# Side-chain replacements in a nanobody against a Weissella FRG domain-containing protein

A helical arginine, flanked by alanines, distinguished the site on the target, an FRG domain-containing protein from Weissella. All structures and binding effects described here were computed, and none was measured.

Target sequence: MIRKIKSLQDLYDINDEIMAAVDRANGLEVYYRGQRNSEWDIRPAISRIQKNKLIENEEYERALQKHPELFSQSQNHLGHLSVMQHYGIPTRLIDITEDILVALFFALDGQKENDNNRAMYWIIVPSSRVKTNNSDAIEIVTAMAALDDSDRKNLLTLAKQTLISTRRFNRQHVFKTKKHKSVHRLLHEVRKYVRNFEPEIVPSDLLTTYAVKANNIHQRLIAQSG

Starting nanobody: QVQLVESGGGLVQPRGSLRLSCAASGFTSGILAMSWYRQAPGKEREMVSTILSIIGYTNYSDSVKGRFTISRDNAKNTVYLHMNSLKPEDTAVYYCNALYRRKEPWGQGTQVTVSS

Numbering is sequential along each chain, not by an antibody scheme. Initially, target Arg24 formed a salt bridge with binder Glu104 and hydrogen bonds with binder Ser35 and Asn97, while binder leucines covered target Ala20, Ala21 and Ala25. Each candidate was compared with its parent, the best design up to that point.

## L32F, L52D and A98V

These replacements probably impaired binding severely, according to the prediction. In the parent, Leu32 in CDR1 lay against target Met1, Glu17 and Ala21, Leu52 in CDR2 covered target Ala21, Ala25 and Leu28, and Ala98 grazed target Arg24. The candidate could not be placed reliably. Burying aspartate against nonpolar residues was one plausible cause.

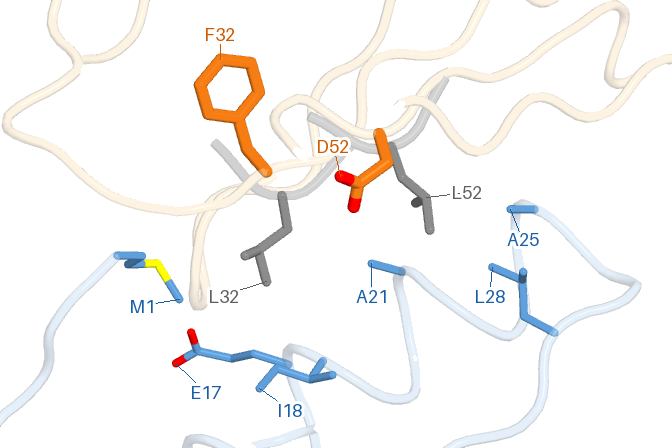
L52D and L32F overlaid on the parent's pose, with old side chains gray, new ones orange and target residues, including Met1, Ala21 and Leu28, blue. Only one of the repeated predictions is pictured each time, with dashes for its possible hydrogen bonds; the text follows the consensus of the predictions, so the two can differ.

## G30D and L99I

This candidate was expected to bind more tightly than the parent and succeeded it. In CDR3, Ile99 kept leucine's contacts with target Ala20 and Ala21 and also reached Arg24, suggesting that a β-branched side chain suited the helix. Gly30 had skimmed target Met1, whereas Asp30 had no consistent partner. Binder Leu32, Ala33 and the Arg101 backbone gained contacts with target Ile18, Ala21 and Glu17, respectively.

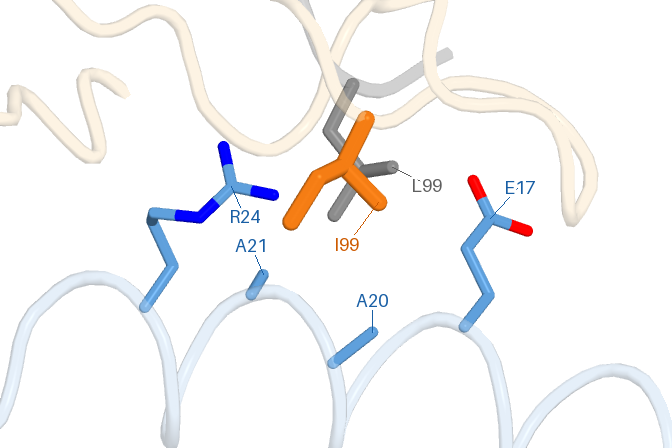
L99I beside target Glu17, Ala20, Ala21 and Arg24.

## S35D and I99L

This pair seemed highly unfavorable to predicted binding. Ser35 had hydrogen-bonded to target Arg24, which Ile99 also touched, and no dependable binding geometry emerged without them. Aspartate can pair with arginine, but the cost of removing water from its charge may have outweighed any attraction.

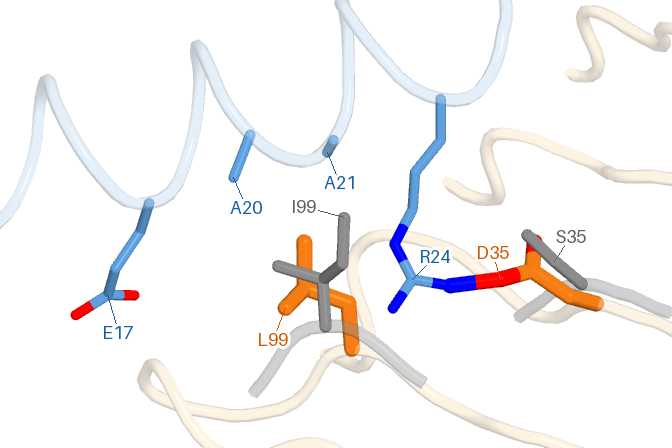
I99L and S35D near target Ala20, Ala21 and Arg24.

## Y57R and I99W

With these replacements, the complex was predicted to be much less stable. Tyr57 had rested on target Ala25 and Leu28 and hydrogen-bonded to the Asn26 backbone. The candidate's position was uncertain, but arginine may have covered that patch poorly, and tryptophan may have overfilled Ile99's space against the helix.

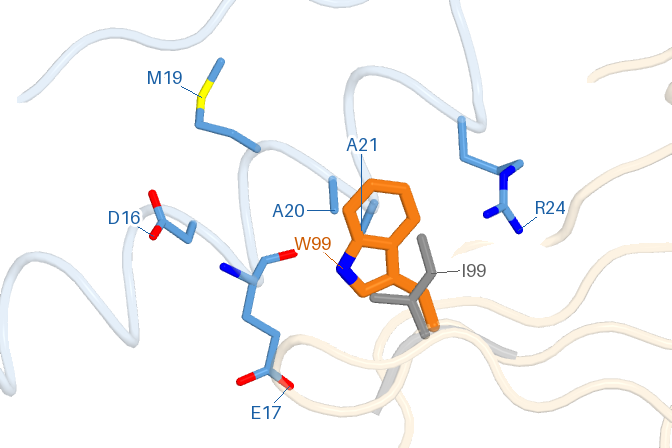
I99W overlaid on the parent's pose near target Ala20, Ala21 and Arg24.

## L32V and T50I

When these replacements were examined, computed binding was enhanced, and both were carried forward. Val32 retained target Met1 and Glu17 but lost Ile18. Ile50 contacted target Arg24 and Ala25 as threonine had, perhaps matching their hydrocarbon portions better without a hydroxyl. Binder Asp30 now reached target Met1 and framework Met47 reached target Arg24, although binder Leu52 lost target Ala25.

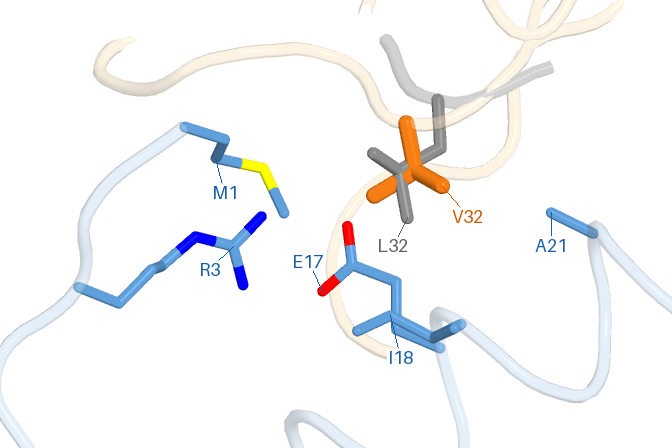
L32V beside target Met1, Glu17, Ile18 and Ala21.

## L52H and Y100F

This pair probably weakened modelled binding greatly. Leu52 had contacted target Ala21, while Tyr100 only brushed target Glu17. The candidate had no reliable orientation, so a mismatch between polar histidine and the alanine surface remained an inference.

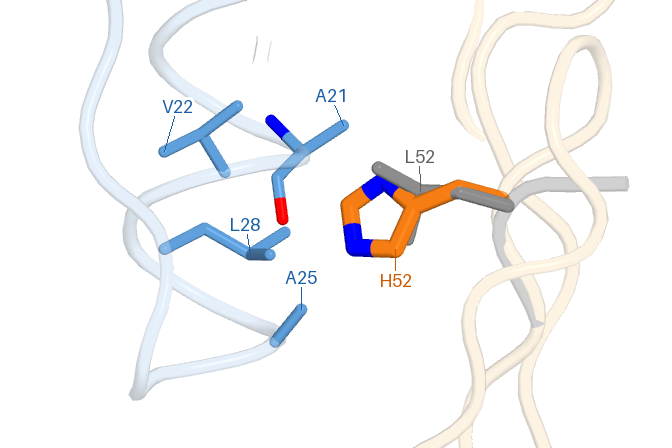
L52H overlaid on the parent's pose near target Ala21, Val22, Ala25 and Leu28.

## N59F and I99L

The candidate was predicted to bind far less tightly than the parent. Asn59 had hydrogen-bonded to the backbone of target Ala25 and Asn26, which phenylalanine could only lean against. Leu99 kept isoleucine's partners, while binder Met47 lost target Arg24. Unsatisfied backbone groups offered a likely explanation, although N59F was not tested alone.

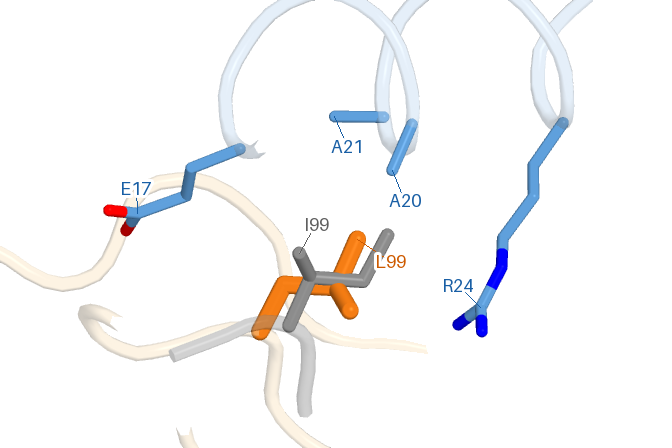
I99L beside target Glu17, Ala20, Ala21 and Arg24.

## I55V, G56P and R102L

Placed in the parent, these replacements appeared favorable to predicted binding, and all were retained. Leu102 gave up arginine's salt bridge to target Asp13 but lay against both Asp13 and Asp16. Val55 preserved the contact with target Ile124. Pro56, like glycine, made no lasting contact, but may have stiffened CDR2, where Leu52 regained target Ala25 and Ile54 reached target Ile124.

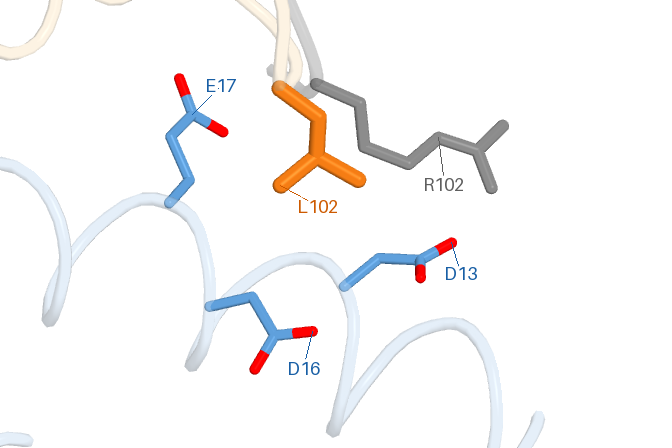
R102L beside target Asp13, Asp16 and Glu17.

## V32L, I50T and I99L

Once the binder acquired these reversions, the modelled complex was less stable. Leu32 added target Ala21, and Thr50 kept isoleucine's partners. Target Arg24 gained a hydrogen bond from binder Ser35 but lost packing from binder positions 47 and 99, possibly a poor exchange. The binder's Arg101 backbone bond to target Glu17 and Leu102 contact with target Asp13 also disappeared.

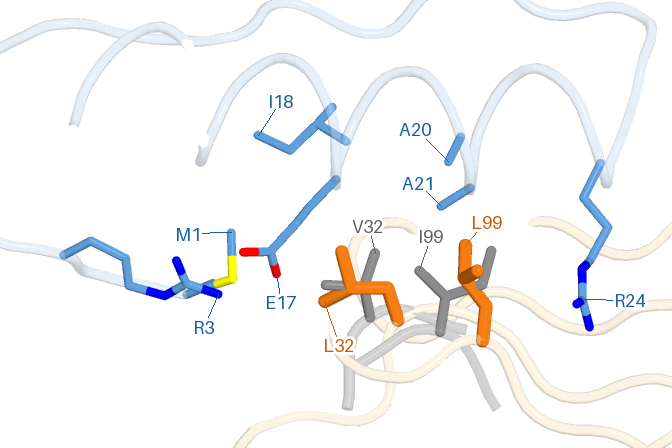
V32L and I99L near target Met1, Glu17, Ala21 and Arg24.

## D30V, N97W and Y100K

In this candidate, predicted binding was sharply diminished. Trp97 pressed against target Arg24 without the hydrogen bond that asparagine had supplied, which may have been costly. Val30 traded packing against target Met1 for a backbone hydrogen bond to Arg3, and Lys100 remained marginal to target Glu17. A new salt bridge between binder Arg101 and target Asp13 did not compensate.

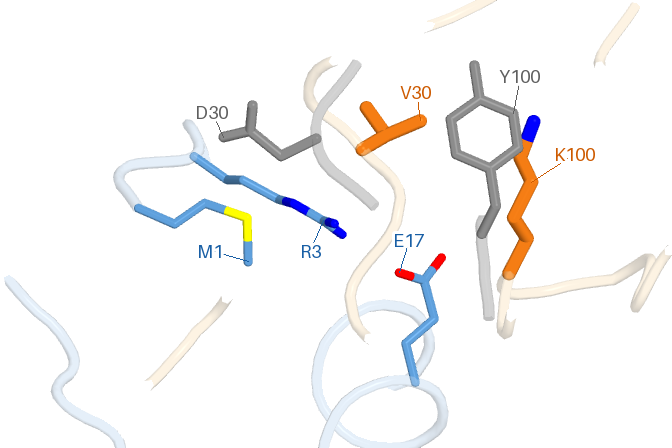
D30V and Y100K near target Met1, Arg3 and Glu17.

## Y57L and Y100L

These replacements probably caused a large loss of computed affinity. No trustworthy arrangement of the complex was found. Tyr57 had engaged target Ala25, Asn26 and Leu28, whereas Tyr100 scarcely met the target, making loss of the ring at position 57 the likelier cause.

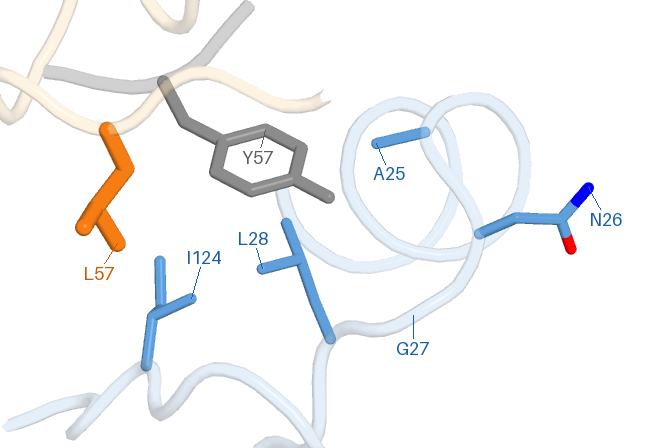
Y57L beside target Ala25, Asn26 and Leu28.

## I50V, L52F and I54M

This candidate was expected to bind much more weakly than the parent. Phe52 extended beyond target Ala21 and Ala25 to Val22, Leu28 and Ile124. However, Met54 lost target Ile18 and Ile124, keeping only Met1. Binder Val50 and Met47 both lost target Arg24, which gained a hydrogen bond from binder Tyr37. The larger ring may have won its contacts at its neighbors' expense.

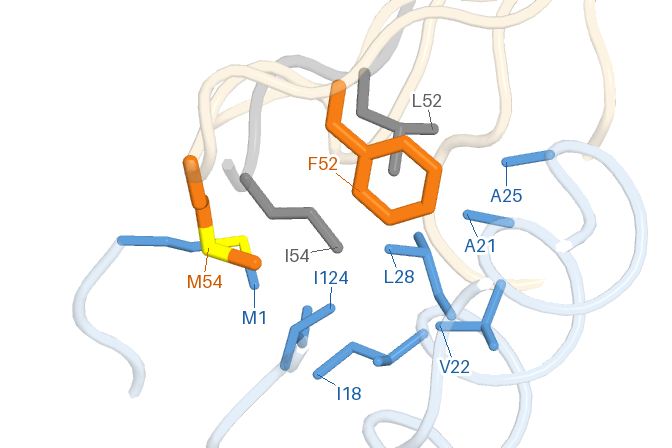
L52F and I54M near target Met1, Ile18, Leu28 and Ile124.

## I50T and I99L

The two reversions seemed unfavorable to modelled binding. Thr50 still touched target Arg24 and Ala25, but Arg24 again exchanged packing from binder positions 47 and 99 for a hydrogen bond with binder Ser35. The decline thus occurred without V32L, supporting the value of nonpolar cover around the arginine.

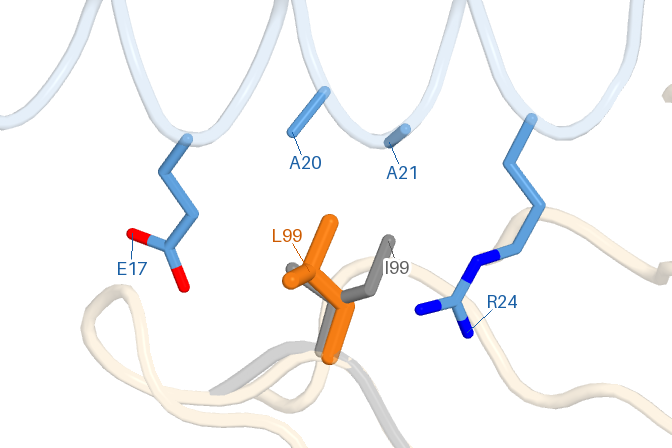
I99L beside target Glu17, Ala20, Ala21 and Arg24.

## V32S and Y57F

With this pair, the complex was predicted to be about as stable as before, and the parent was kept. Ser32 lost target Met1 but added a hydrogen bond to Glu17. Phe57 stayed on target Ala25 and Leu28 without bonding to the Asn26 backbone, which binder Asn59 engaged instead. This suggested that the ring mattered more than the hydroxyl, although opposing effects could have cancelled.

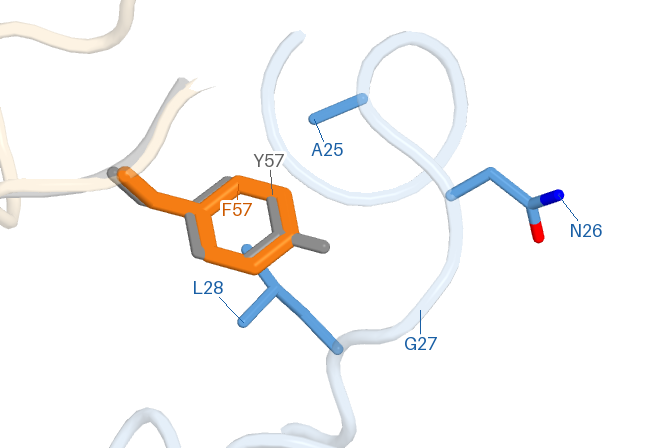
Y57F beside target Ala25, Asn26, Gly27 and Leu28.

## L52I and I54T

When this pair was examined, predicted binding was diminished. Ile52 maintained leucine's contacts with target Ala21 and Ala25. Thr54 kept target Met1 but lost Ile18 and Ile124, so the smaller, more polar side chain probably covered this hydrophobic patch less well.

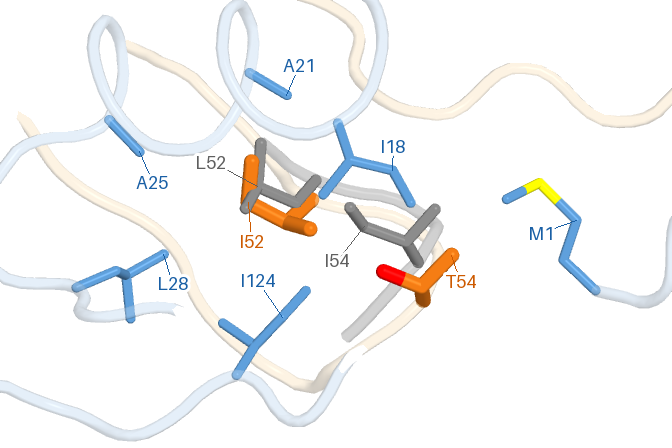
L52I and I54T near target Met1, Ile18, Ala21 and Ile124.

## The resulting design and the target's preferences

The best design carried G30D, L32V, T50I, I55V, G56P, L99I and R102L, and was predicted to bind far better than the starting nanobody.

Final nanobody: QVQLVESGGGLVQPRGSLRLSCAASGFTSDIVAMSWYRQAPGKEREMVSIILSIVPYTNYSDSVKGRFTISRDNAKNTVYLHMNSLKPEDTAVYYCNAIYRLKEPWGQGTQVTVSS

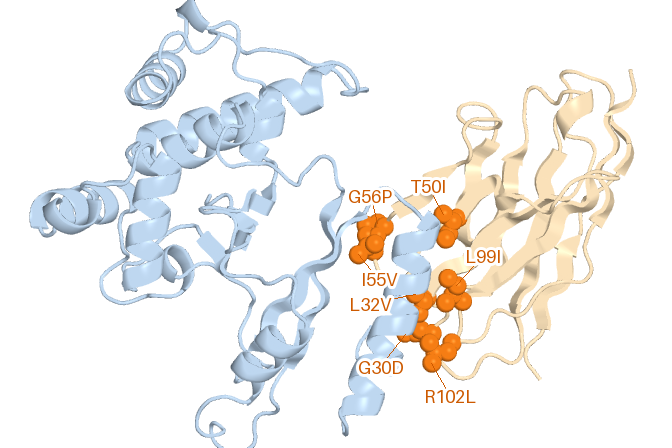
The final complex, with the target pale blue, the binder pale orange and side chains that differ from the start as orange spheres.

Because replacements came in groups, preferences at single positions were inferred. The predictions favored surrounding target Arg24 with both polar partners, binder Asn97 and Glu104, and nonpolar cover from binder Met47, Ile50 and Ile99.

In CDR2, they favored leucine at 52 against the target's alanines, isoleucine at 54 against target Ile18 and Ile124, an aromatic ring at 57, and asparagine at 59 to bond with the target backbone. Binder position 32 accepted valine or, alongside Y57F, serine, and position 102 needed no salt bridge when accompanied by Val55 and Pro56.

The predictions disfavored candidates with polar or aromatic residues at 52, aspartate at 35, tryptophan at 97 or 99, or a return to leucine at 99. Overall, compact hydrophobic side chains supported by a few well-placed hydrogen bonds fared better than added bulk.